# Substitutions in a minibinder directed at the methyltransferase RlmB

A loop arginine, flanked by further arginines and a helical leucine, marks this site on the 23S rRNA (guanosine-2'-O-)-methyltransferase RlmB from Pseudomonadota. All structures here are modelled, and every binding effect is a prediction rather than a measurement.

Target: MKSKMIFGFHAVTSRIRHEASSVDEIYVDAERRDRRMLDLLHAAKEANVRIIQADDQRLAAMVGTRRHQGVVAKAAALSLARTLDELLDAVVGPPLLLILDGITDPHNLGACLRVADGAGAHAVIAPKDRAVGLNATAMKVSSGASDTVPYITVTNLARTMRDLKERGVWIIGTSDDAEKGLYEGDFTGPTALVMGSEGEGMRRLTRETCDVLVNIPMFGSVESLNVSVASGVCLYEARRQRLPK

Starting minibinder: QTLYEALQELKDELDILEQAAEEFKVDLKHAIEKGKFSKKTFNKDLNDFLTAEAKAIAAAEKVLAN

The binder has 66 residues, so every higher residue number belongs to the target. Its first helix runs from target T155 and N156 to R203, R204 and L205. Each round modifies the working design, initially the starting minibinder, and is judged against it.

## 1. E23→D and K44→F

This variant's predicted affinity is lower than the working design's. The pose changes: D23 touches N156 instead of pairing with R203 and resting on L205, while F44, on the second helix, meets R159 and R162. Either substitution could cause the shift, and neither is kept.

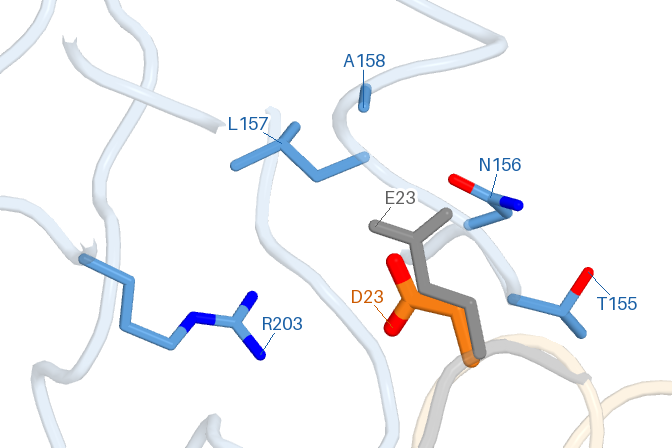
E23→D with the old binder overlaid on the new pose, showing the old side chain in gray, the new in orange, and target T155, N156, L157, A158 and R203 in blue. Each close-up shows one of several predicted models, with close polar atoms joined by dashes; the text counts only contacts that most of the models share.

## 2. E18→Q and E22→D

The modelled grip on the target loosens. Neutral Q18 gives up the salt bridge to R159, and the shorter D22 loses the one to R162 and only grazes L205. Lost charge and reach probably matter, and the pair is discarded.

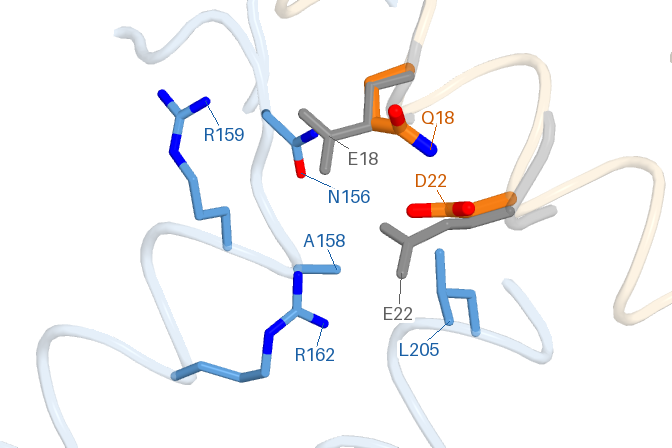
E18→Q and E22→D with target R159, R162 and L205.

## 3. K44→W

This variant is predicted to bind far better. Lysine places a positive charge near R130, whereas tryptophan lies against E200 and R203, and binder D45 and D48 gain salt bridges to R203. Q19 trades a hydrogen bond with the A158 backbone for one with D129. Relieved repulsion and closer engagement of the second helix plausibly combine. W44 enters the working design.

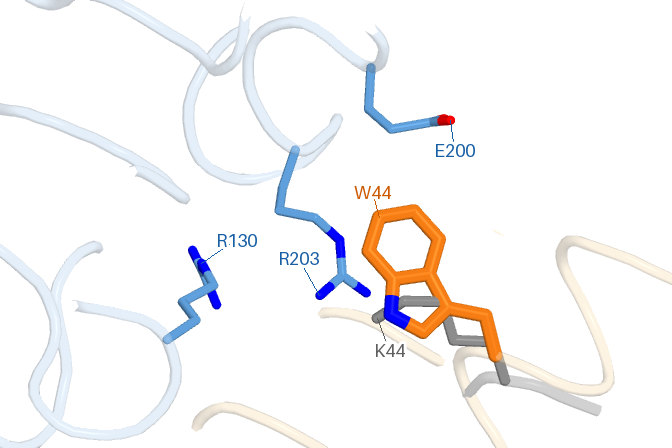
K44→W with target R130, E200 and R203.

## 4. Q19→E and E23→N

Computed binding is improved. E19 pairs with R130, rests against L157 and hydrogen-bonds to the A158 backbone as well as that of L157, despite now facing a like charge at D129. N23 surrenders salt bridges to R130 and R203 but stays on L205. Elsewhere, I16 bonds backbone to backbone with T155, and K40 pairs with E200. The acid may be better placed at 19, and both substitutions are carried forward.

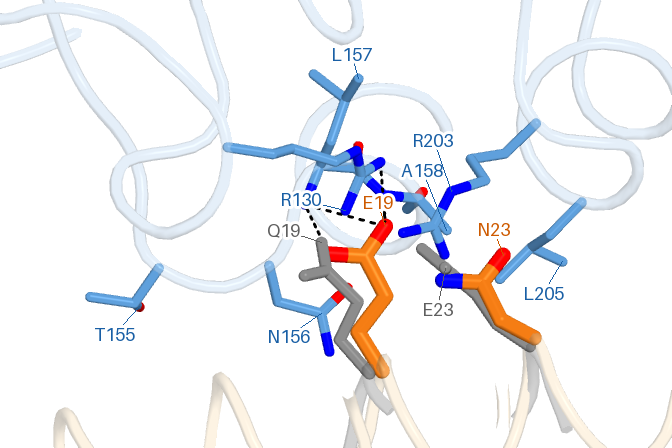
Q19→E and E23→N with target R130, L157, A158, R203 and L205.

## 5. D15→T

Predicted affinity is about the same. Threonine still nestles against T155 but loses the hydrogen bonds to T155 and N156 and the salt bridge to R159. Binder E18 picks up R159, which may compensate. The working design keeps D15.

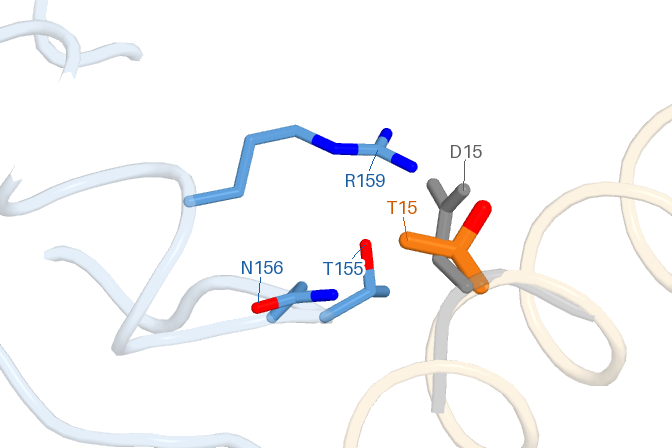
D15→T with target T155, N156 and R159.

## 6. L10→H and F49→Y

The modelled grip tightens. Neither position, on the first and second helix respectively, touches the target steadily before or after. E19 gains a salt bridge to R203 as W44 leaves that arginine, but the contacts offer no direct explanation. Both substitutions are kept.

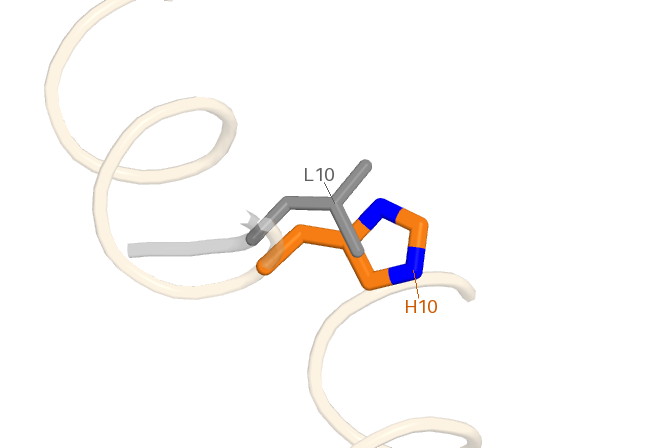
L10→H, with no target residue near enough to draw.

## 7. E19→D

This variant is expected to bind worse. Aspartate still pairs with R203 but loses R130 and the backbone hydrogen bonds of L157 and A158. Because the charge is unchanged, glutamate's extra methylene appears to supply necessary reach. E19 stays.

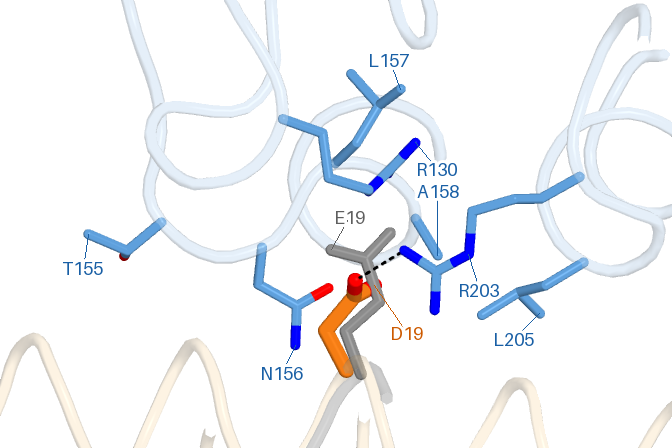
E19→D with target R130, L157, A158 and R203.

## 8. D15→G

Computed binding is severely impaired, and D15 stays. Glycine retains only the backbone hydrogen bond to N156, abandoning T155 and R159. Since threonine is tolerated without the salt bridge, the likelier causes are lost packing against T155 and glycine's tendency to destabilize helices.

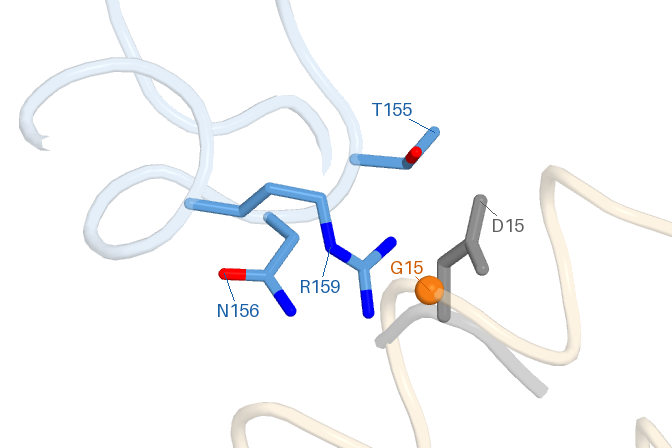
D15→G with target T155, N156 and R159.

## 9. D12→Q and A20→L

Predicted affinity is far lower. Q12 adds a hydrogen bond to K128 while staying on T155, and L20, like alanine, merely brushes the target. However, the I16–T155 backbone bond and the E19–R130 and D48–R203 salt bridges disappear. The larger side chains may unsettle their neighbours, and both are rejected.

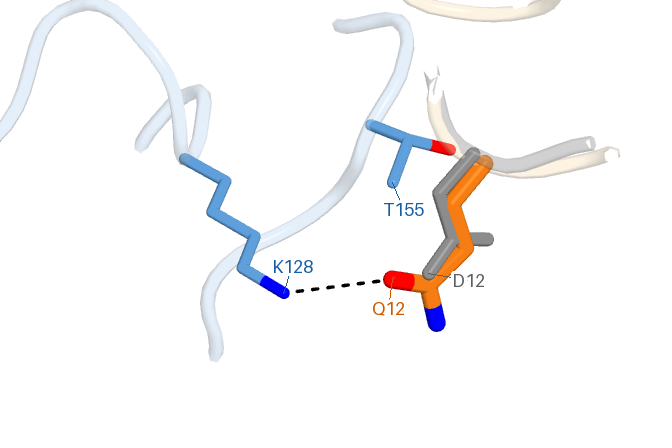
D12→Q with target K128 and T155.

## 10. D15→F

The modelled grip loosens, so D15 remains. Phenylalanine lies against T155 and R159, but its ring cannot replace aspartate's hydrogen bond or charge. Alongside threonine and glycine, this suggests that the position suits a compact polar side chain touching T155.

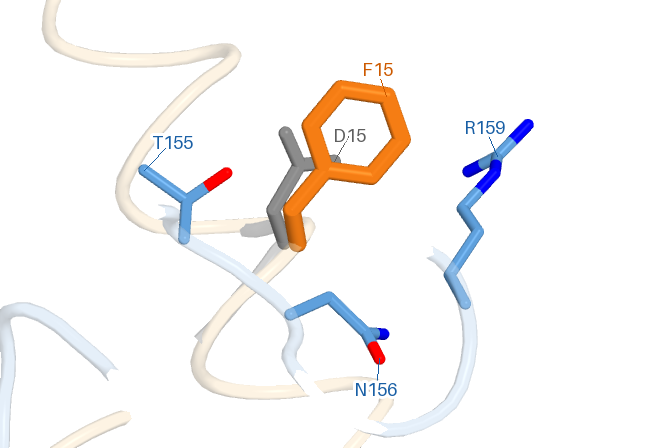
D15→F with target T155, N156 and R159.

## 11. D12→E and D27→Q

This variant is predicted to bind far worse and is dropped. E12 gains a salt bridge to K128, but neutral Q27 forfeits the one to R204, and V26 moves from L205 to E208. Losses at that end of the helix may outweigh the gain, although neither substitution is tested alone.

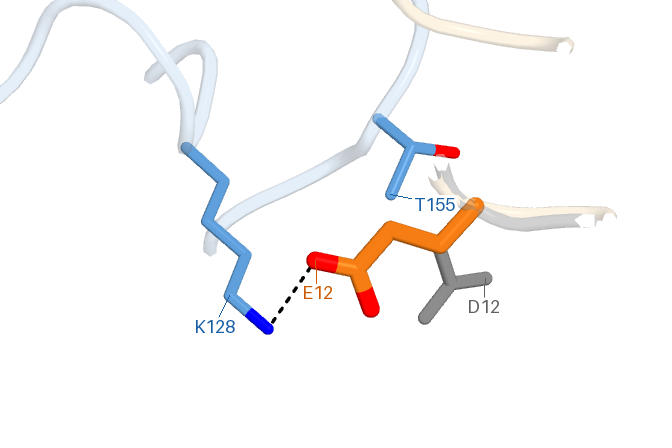
D12→E with target K128 and T155.

## 12. E19→G and W44→F

Computed binding is greatly impaired. G19 only skims N156, losing glutamate's network with R130, R203, L157 and A158. F44 loses just a faint contact with E200, so position 19 seems the likelier cause, though the effects are not separated. Neither is kept.

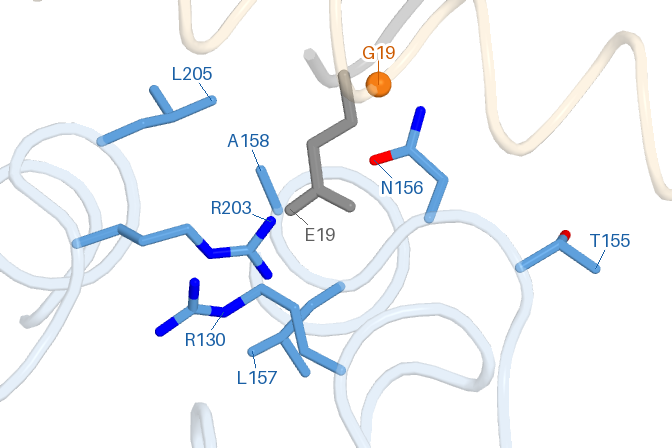
E19→G with target R130, N156, L157, A158 and R203.

## 13. E18→D and N23→Y

Predicted affinity is much lower, and the pair is discarded. Position 18 stays marginal. Y23 reaches A158 and hydrogen-bonds to T206, but loses asparagine's bond to the L205 backbone. The D15–N156, I16–T155 and E19–R130 links also break, suggesting that the ring may displace the helix.

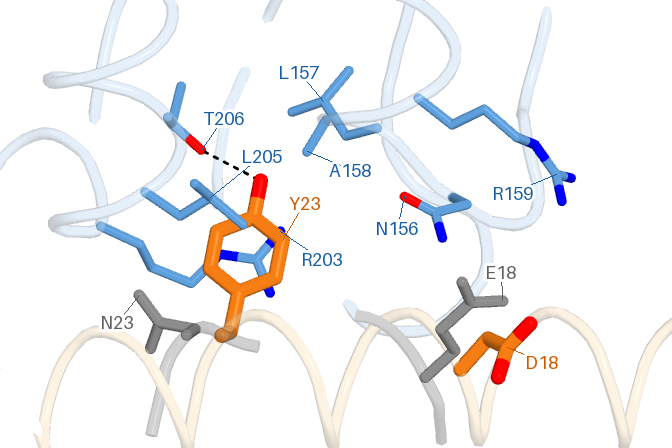
E18→D and N23→Y with target A158, R159, R203, L205 and T206.

## 14. E19→F and N23→Q

The modelled grip loosens sharply. F19 packs broadly, including against L157, A158 and L205, but makes none of glutamate's salt bridges or hydrogen bonds. The longer Q23 loses the bond to the L205 backbone. Added packing apparently cannot replace this polar fit, and neither substitution is kept.

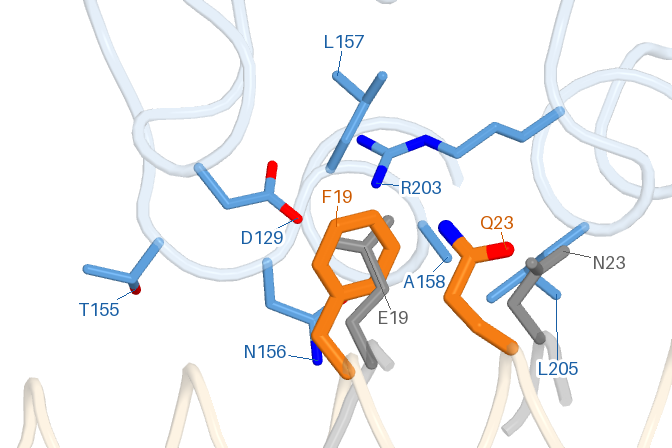
E19→F and N23→Q with target D129, L157, A158, R203 and L205.

## 15. D12→N and E18→M

This variant is expected to bind worse and is set aside. N12 still rests on T155 and M18 remains peripheral, while E19 loses its salt bridge to R203. Local contacts explain little, but removing acids may weaken attraction to this basic surface.

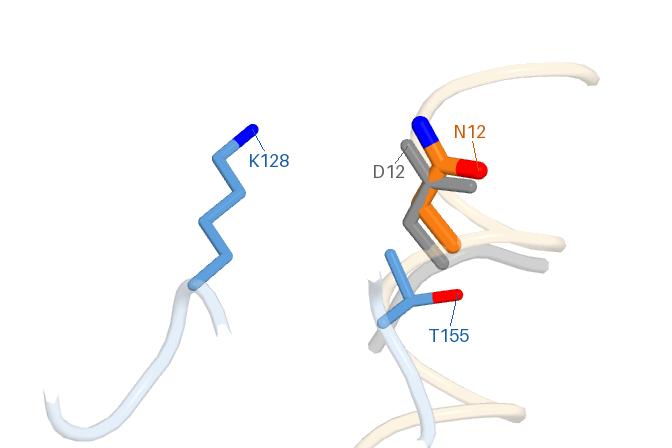
D12→N with target K128 and T155.

## 16. I16→K and E22→Q

Computed binding is severely impaired. K16 still touches D129 but loses the packing and backbone bond with T155. Q22 stays on L205 without the salt bridge to R162. Both make the binder more positive, which probably suits the arginines poorly, and both are rejected.

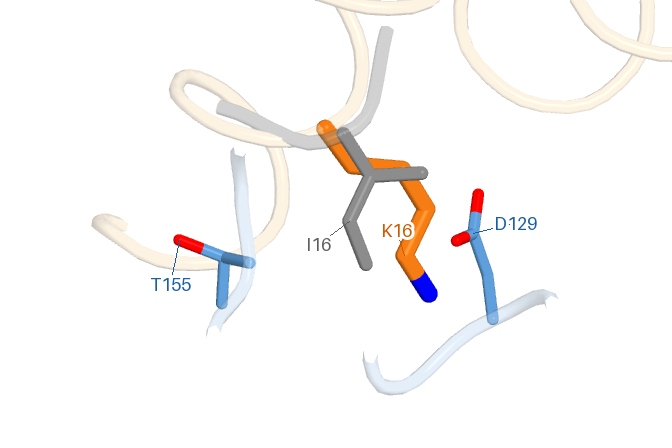
I16→K with target D129 and T155.

## 17. I16→M and H30→F

Predicted affinity is lower. M16 preserves isoleucine's contacts, while F30 leans on R204 without histidine's hydrogen bond. R203 pairs with D27 and D45 but no longer E19, and N23 loses its bond to L205. These polar losses may be responsible, and neither substitution is kept.

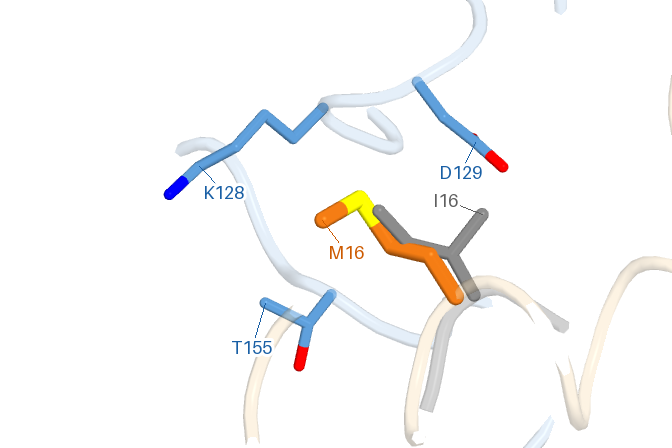
I16→M with target K128, D129 and T155.

## The resulting design

The best design comes from round 6. It carries L10→H, Q19→E, E23→N, K44→W and F49→Y, and is predicted to bind far better than the start, with a confidently modelled interface.

Final minibinder: QTLYEALQEHKDELDILEEAAENFKVDLKHAIEKGKFSKKTFNWDLNDYLTAEAKAIAAAEKVLAN

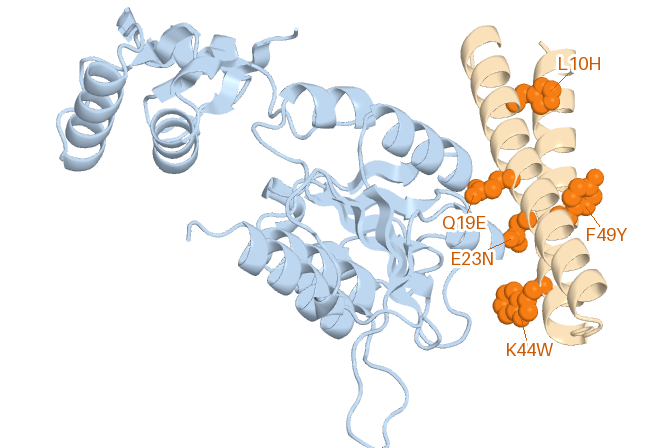
The final complex, with the target pale blue, the binder pale orange and side chains differing from the start as orange spheres.

## What the target wants

The predictions favor an acidic helix face with side chains of well-matched length. At its centre, glutamate at 19 reaches R130, R203 and the backbone of L157 and A158. Position 15 suits aspartate or threonine against T155, flanked by D12 and I16. Farther along, E22 pairs with R162, N23 and V26 cover L205, and D27 and H30 hold R204, although support for these and for D12 and I16 comes only from contacts or paired substitutions.

On the second helix, D48 pairs with R203, and tryptophan is strongly favored over lysine at 44, despite its faint final contact. H10 and Y49 help as a pair for unclear reasons.

The models argue against shortening E19 or placing glycine or phenylalanine at 15. Paired substitutions also warn against aromatic rings at 19 or 23, neutralizing E22 or D27, and adding positive charge to the interface. New contacts tend not to help when the existing polar network is lost in exchange.